Engineer: The target is a YCII-related domain-containing protein from Pseudomonadota.

Target sequence: MNDYIILMLNDAPGGGDWDCYIAGLRQTGHFDGGSSIGDGVRLRKGDADQPAGLAVTGFLHVRAASIDDAKRYLAGNPDYEAGGSVEIRELPRG

Starting nanobody sequence: QVQLQESGGGLVQAGSSLRLACAATGSVSSILRMGWYRQAPGKQRGMVAIILSSGSTYYADSVKGRFTISRDNAKNTVYLQMNSLKPEDTATYYCHALIEFDGELITYAESYWGQGTQVTVSS

Structure prediction before any mutation:
Amino acid sequence: MNDYIILMLNDAPGGGDWDCYIAGLRQTGHFDGGSSIGDGVRLRKGDADQPAGLAVTGFLHVRAASIDDAKRYLAGNPDYEAGGSVEIRELPRG
Amino acid sequence: QVQLQESGGGLVQAGSSLRLACAATGSVSSILRMGWYRQAPGKQRGMVAIILSSGSTYYADSVKGRFTISRDNAKNTVYLQMNSLKPEDTATYYCHALIEFDGELITYAESYWGQGTQVTVSS
Repeated sequence: MNDYIILMLNDAPGGGDWDCYIAGLRQTGHFDGGSSIGDGVRLRKGDADQPAGLAVTGFLHVRAASIDDAKRYLAGNPDYEAGGSVEIRELPRG
Repeated sequence: QVQLQESGGGLVQAGSSLRLACAATGSVSSILRMGWYRQAPGKQRGMVAIILSSGSTYYADSVKGRFTISRDNAKNTVYLQMNSLKPEDTATYYCHALIEFDGELITYAESYWGQGTQVTVSS
């Protein structure tokens, strides 16, 4: 089992039943949490602070056998089902 | 449920000003950000101006110094003051709101979009 992060992007048309979707993810036994993603700051040593990028609106942490297997967790995802973009990325083990 | 109502678009001459408004109504809880995106025919939808819950503002480079976003928190309404309009500002302008909800297990955010208002700037 590998760790993956699912990132919801800022282009979803809205709507959906998040509580139902998250309850389904929890029942798989392979959901490790998530949250909305709000405002932030971008820092570089020696530079003035800058605003964080606005591309992502939330994340979900899941476990799956492969990135292709992880795609099944998009079924019922309210942003994805409404035509919004989501990214799945591996969180490599250190 | 949340609805966004846009107003203030139109057809104007280059150099003119317009003011767009967008009101969020319905089950509005914690608004993380509101703002304006625009899309011209054959182009991708792009950010124009955003105001965050903190009051911080962000602008596309092409509109800096000409456009100003502001917010009336009591009315859940944002305004876009568009000065010194150029033909390249011609687009459909969409209001966007990102709203946070407390779910049973996690917090999540949901995007809401207006239907769009046309701004046409003739030379």

Analyst: All structures and effects on binding here are computed rather than measured, so they may be mistaken.

Engineer: Numbering each chain sequentially, what happens with G103->D, A109->L and Y112->S in the binder's CDR3?

Analyst: Predicted binding is much weaker. The original residues only graze the target: G103 at D19, A109 at W18, S36 and T57, and Y112 at G15. The variant has no reliable pose, so crowding by leucine or repulsion between aspartates is only a guess.

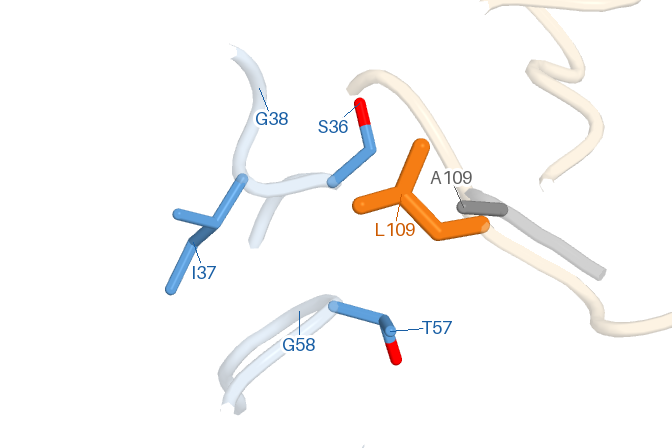
A109->L, overlaid on the earlier pose near target S36, I37, G38 and T57, with the old side chain gray, the new orange and the target blue. In every panel, a dashed line is a polar contact in that particular model; the text counts only contacts that most of the models share.

Engineer: What about S54->N in CDR2, with G103->D and Y112->W?

Analyst: This design is far less likely to bind, by the model, and cannot be placed with confidence. Binder S54 hydrogen-bonds to target D39 in the parent sequence, and asparagine might fit differently. Both designs so far put D103 near the acidic target D19, but neither isolates it.

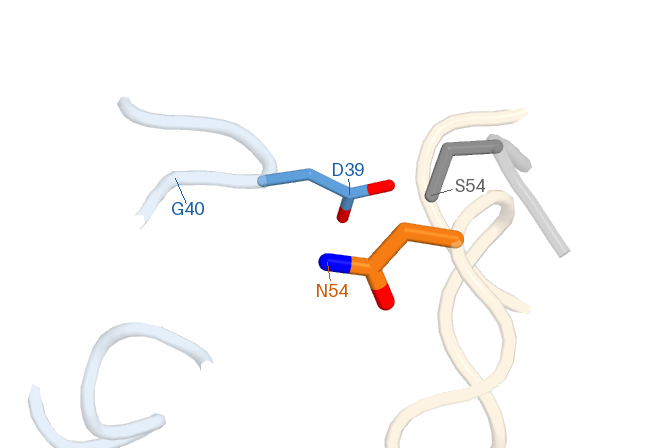
S54->N beside target D39 and G40.

Engineer: And L52->A alone, in CDR2?

Analyst: That is predicted to be helpful. Alanine still touches target D39, while binder S54 settles against that aspartate and binder S56 and Y58 gain hydrogen bonds to it. Trimming the leucine probably lets these polar neighbors reach the carboxylate. Binder E104 also loses its close approach to the like-charged target D19, though some CDR3 contacts with target G14 and G15 go too. This becomes the parent sequence.

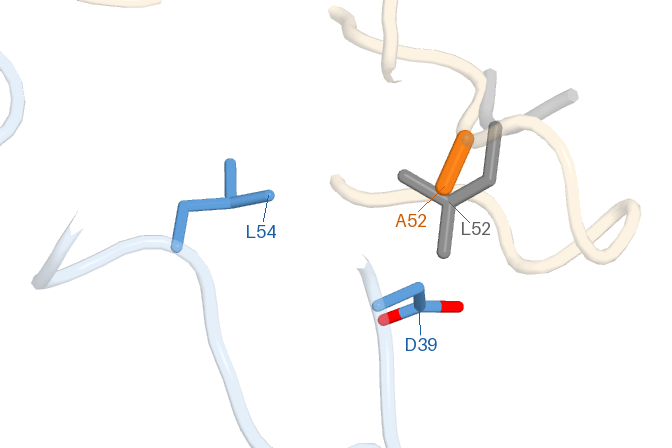
L52->A with target D39 and L54.

Engineer: How do R33->H in CDR1, S56->H in CDR2 and I106->T in CDR3 fare?

Analyst: Predicted binding is stronger, and all three carry forward. H33 stays against target L54 but gives up arginine's hydrogen bonds to N10 and the L54 backbone. H56 keeps the bond to target D39 and adds contact with D39 and P51. T106 loses target F31, retains I22 and G34, and hydrogen-bonds to the backbone of G34 and S35, which isoleucine's side chain cannot do. Binder E104 also gains a salt bridge with target R26. The added polar pairing may explain the gain, but no single change can take the credit.

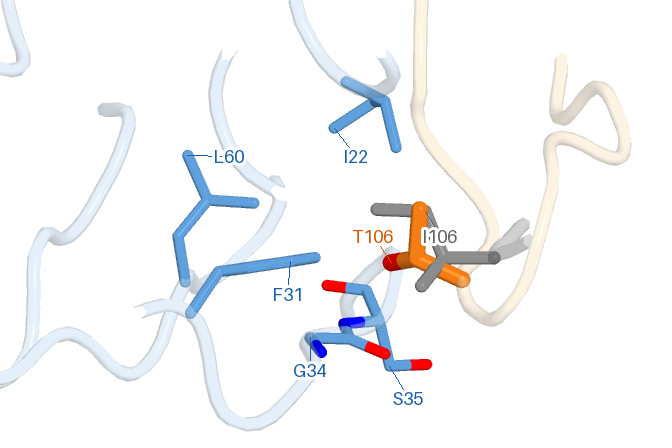
I106->T among target I22, F31, G34, S35 and L60.

Engineer: Suppose the binder takes Y58->E in CDR2, with G103->L and E110->D in CDR3.

Analyst: The combination is predicted to be very harmful. Y58 lies across target D39, P51, G53 and L54, hydrogen-bonding to D39 and the G53 backbone. Glutamate stays by G53 and L54 and bonds to the L54 backbone, but loses D39 and P51. L103 gains contact with target D19, I22 and R26. D110 reaches target G15 and W18 but sits close to the like-charged D79. Lost tyrosine contacts and poorly placed negative charge plausibly outweigh the additions.

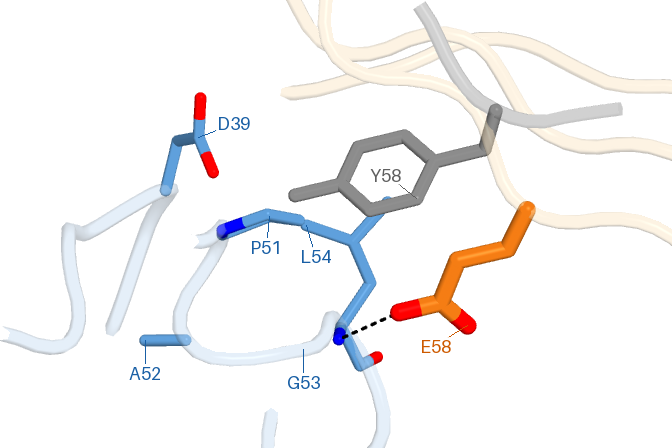
Y58->E with target D39, P51, A52, G53 and L54.

Engineer: What do E100->Q and L105->A do in CDR3?

Analyst: They make the design more likely to bind, by the model, and both join the parent sequence. Q100 touches and hydrogen-bonds to target S36 just as glutamate does, while A105 gives up most of leucine's contact with target R26. The contacts don't explain the gain, though shedding a negative charge may suit this acidic surface.

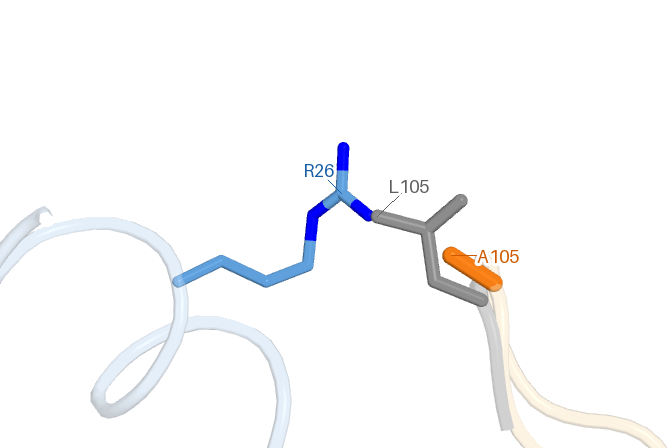
L105->A next to target R26.

Engineer: What if the only change is Y58->R?

Analyst: Predicted binding is far weaker, with no dependable pose. Arginine could in principle pair with target D39, but tyrosine offers both a hydroxyl for hydrogen bonding and a flat ring over the target's P51 to L54 loop. I infer that a flexible, charged chain replaces that combination poorly.

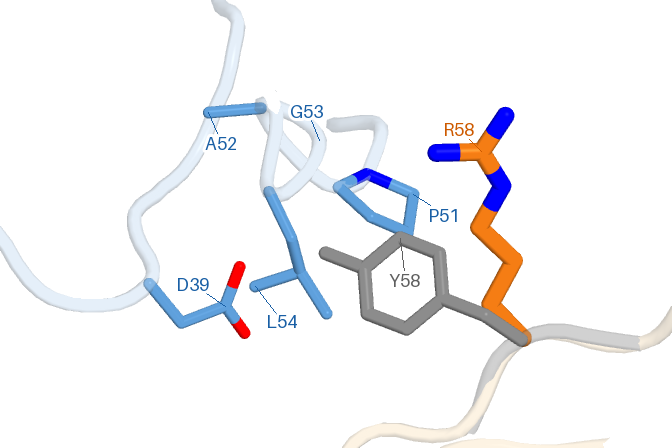
Y58->R, overlaid on the earlier pose near target D39, P51, G53 and L54.

Engineer: How about A52->V with Y58->L?

Analyst: By the model, this design is much less likely to bind, and its placement is uncertain. Leucine is hydrophobic but cannot make tyrosine's side-chain hydrogen bonds, and valine restores bulk beside target D39. Either could be responsible.

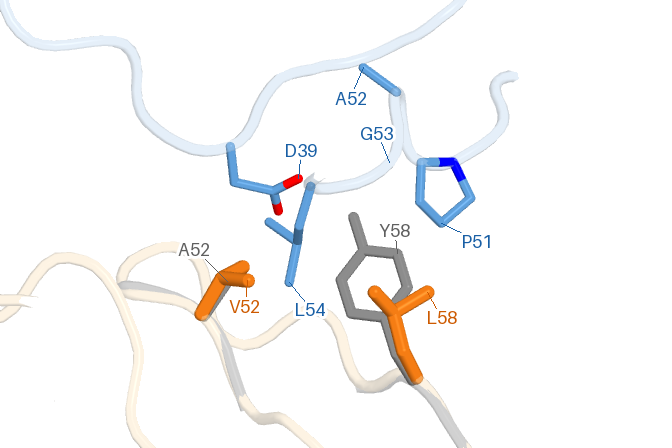
Y58->L and A52->V, overlaid on the earlier pose near target D39, P51, G53 and L54.

Engineer: And A52->S with H56->L?

Analyst: Together they are predicted to be very harmful. S52 adds a hydrogen bond to target D39, but L56 loses histidine's bond to it and the contact with target P51. Binder S54 also rests less closely against D39, and Y58 loses its bond to the target G53 backbone. A new hydrogen bond apparently cannot make up for disturbing the surrounding arrangement.

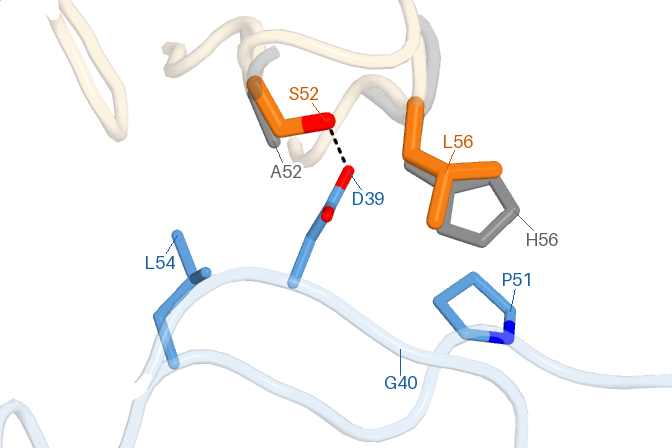
H56->L and A52->S with target D39, G40, P51 and L54.

Engineer: What comes of Y58->D, A105->Q and T106->F?

Analyst: Predicted binding is much weaker, and no trustworthy pose emerges. Aspartate would replace the tyrosine with a short acid near target D39. Phenylalanine would add bulk by target I22 and remove threonine's bonds to the G34 and S35 backbone. A105 has little contact to lose, only brushing target R26, but the effects can't be separated.

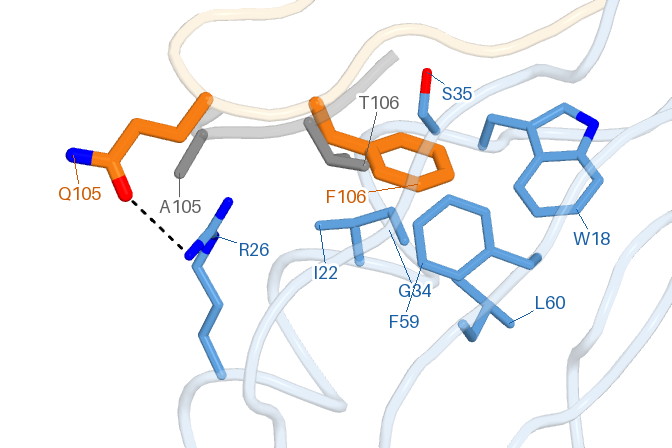
T106->F and A105->Q near target W18, I22, R26, G34 and S35.

Engineer: Take L32->Y in CDR1 together with Y58->W.

Analyst: That design is far less likely to bind, by the model, which finds no convincing placement. L32 only skims target S36, I37 and G38, and tyrosine may not fit there. Tryptophan keeps position 58 aromatic, but is larger and lacks the hydroxyl, so it may not reproduce the bond to target D39.

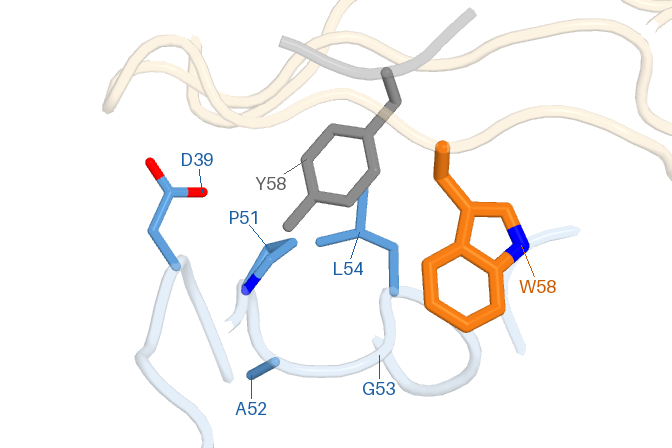
Y58->W with target D39, P51, A52, G53 and L54.

Engineer: What about L32->F with Y108->V in CDR3?

Analyst: The pair is predicted to be severely harmful, leaving the pose unresolved. Binder Y108 leans on target W18 and hydrogen-bonds to D19. Valine has less reach and no polar group, though a ring replacing the lightly engaged L32 could also be the problem.

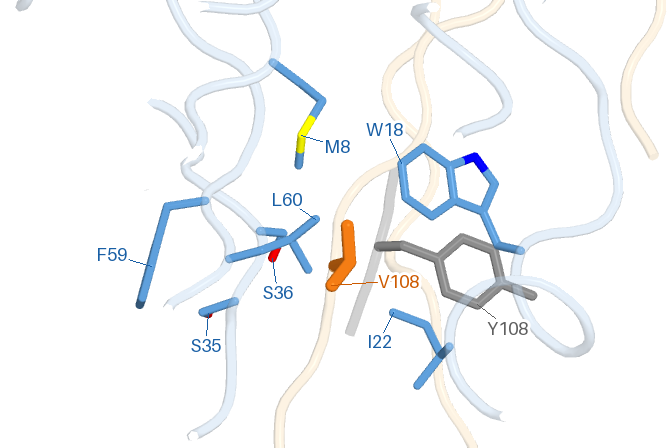
Y108->V near target M8, W18, I22, S35 and S36.

Engineer: And Y108->R by itself?

Analyst: Predicted binding is weaker. Arginine still touches target W18 and forms a salt bridge with D19 in place of the hydrogen bond, while binder E110 gains contact with W18. The contacts alone don't account for the decline. Possibly a rigid aromatic ring complements the tryptophan better, and an exposed salt bridge adds little.

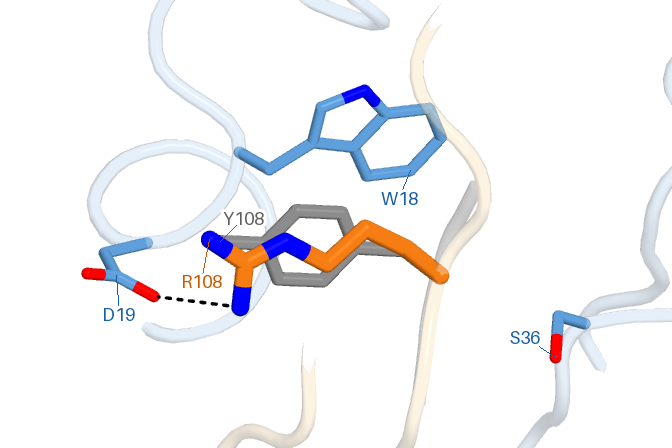
Y108->R with target W18, D19 and S36.

Engineer: How does Y58->R do alongside L98->Y and E110->I in CDR3?

Analyst: The model makes this design much less likely to bind and gives no credible pose. In the parent sequence, L98 rests against target T57, and E110 hardly meets target G15 and G16. Y58->R alone already causes a large predicted loss, so this says little about the other changes.

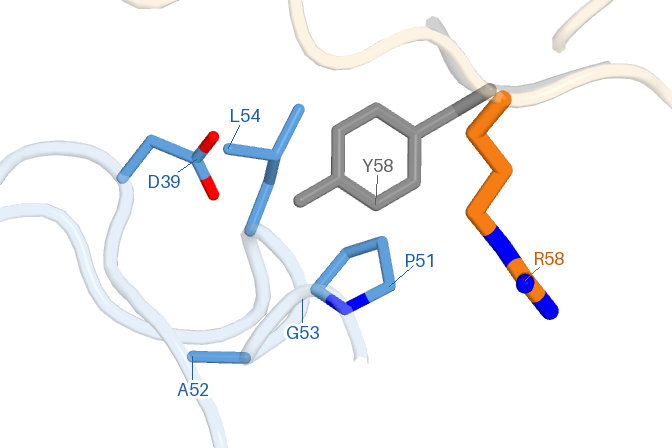
Y58->R, overlaid on the earlier pose beside target D39, P51, A52, G53 and L54.

Engineer: What follows from S54->T and E110->Q?

Analyst: These changes are predicted to be helpful, and both enter the parent sequence. T54 preserves serine's contact and hydrogen bond with target D39. Q110 bonds to the backbone of target G15, which glutamate only grazes, and binder H56 gains a bond to the target G40 backbone. Those bonds and the removal of another negative charge may each contribute.

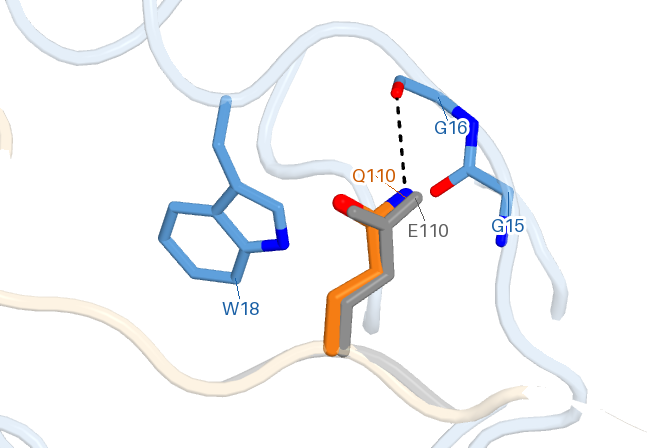
E110->Q near target G15, G16 and W18.

Engineer: Consider H56->K, T106->I and S111->N.

Analyst: Predicted binding becomes far weaker. Despite its positive charge, K56 only brushes the target, losing histidine's hydrogen bonds to D39 and G40. Binder T54 and Y58 also loosen from target D39 and G53, respectively. I106 adds contact with target F31 and G33 but loses the bond to the G34 backbone. N111, in CDR3, touches target A12 more fully than serine does. The lost polar contacts seem to matter more than the added packing.

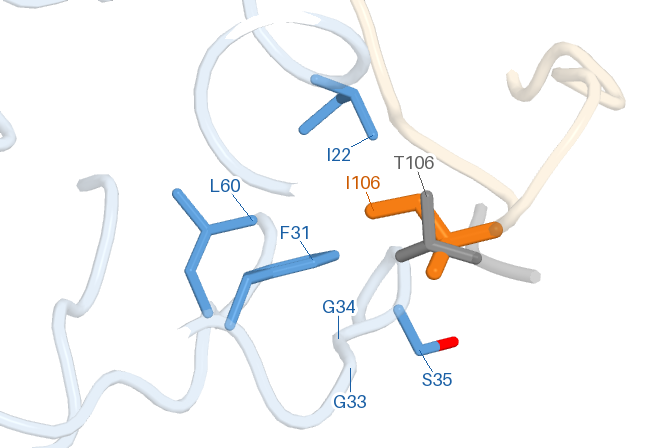
T106->I among target I22, F31, G33, G34 and S35.

Engineer: And binder A52->G combined with Y58->R?

Analyst: This is predicted to be harmful. Here R58 does form a salt bridge with target D39, touches P51 and L54, and bonds to the backbone of the target's A52. Binder G52 has little contact with D39, and the backbones of binder S53 and T54 now bond to that aspartate. However, binder H56 loses its hold on target D39 and G40. Glycine may make room for the rearrangement, but it appears to be a poor trade.

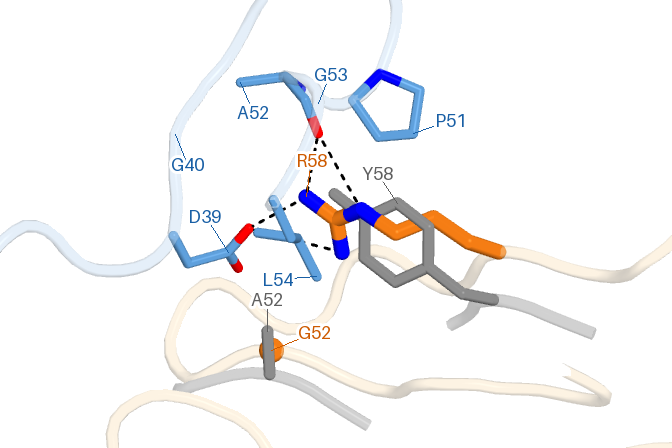
Y58->R and A52->G with target D39, G40, P51, A52, G53 and L54.

Engineer: Which design is best overall?

Analyst: The one carrying R33->H, L52->A, S54->T, S56->H, E100->Q, L105->A, I106->T and E110->Q. Its predicted binding is much stronger than the starting nanobody's, and its modelled interface is confident.

Final sequence: QVQLQESGGGLVQAGSSLRLACAATGSVSSILHMGWYRQAPGKQRGMVAIIASTGHTYYADSVKGRFTISRDNAKNTVYLQMNSLKPEDTATYYCHALIQFDGEATTYAQSYWGQGTQVTVSS

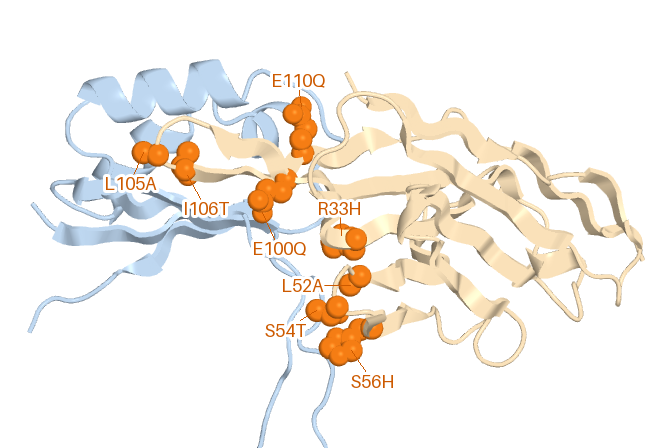
The whole final complex, with the target pale blue, the binder pale orange and side chains that differ from the start as orange spheres.

Engineer: So what does this target want from a binder?

Analyst: Around target D39, the predictions favor a small alanine at binder position 52, with T54, H56 and Y58 supplying hydrogen bonds. Y58 also covers the target's P51 to L54 loop, and binder H33 and I50 touch L54. Every design replacing Y58 has weaker predicted binding, though only arginine appears as a lone change.

In CDR3, they favor aromatic Y108 against target W18 and D19, with small polar T106 and T107 bonding along the G34 to S36 strand. L98 meets target T57, E104 pairs with R26, and neutral glutamines at 100 and 110 reach S36 and the G15 backbone. Apart from Y108, support for these CDR3 choices comes from combined changes or contacts alone.

The predictions argue against bulk at 52, arginine at 58 or 108 even when it makes a salt bridge, and, more tentatively, replacing H56, putting rings at 32 or adding acids near the target's aspartates.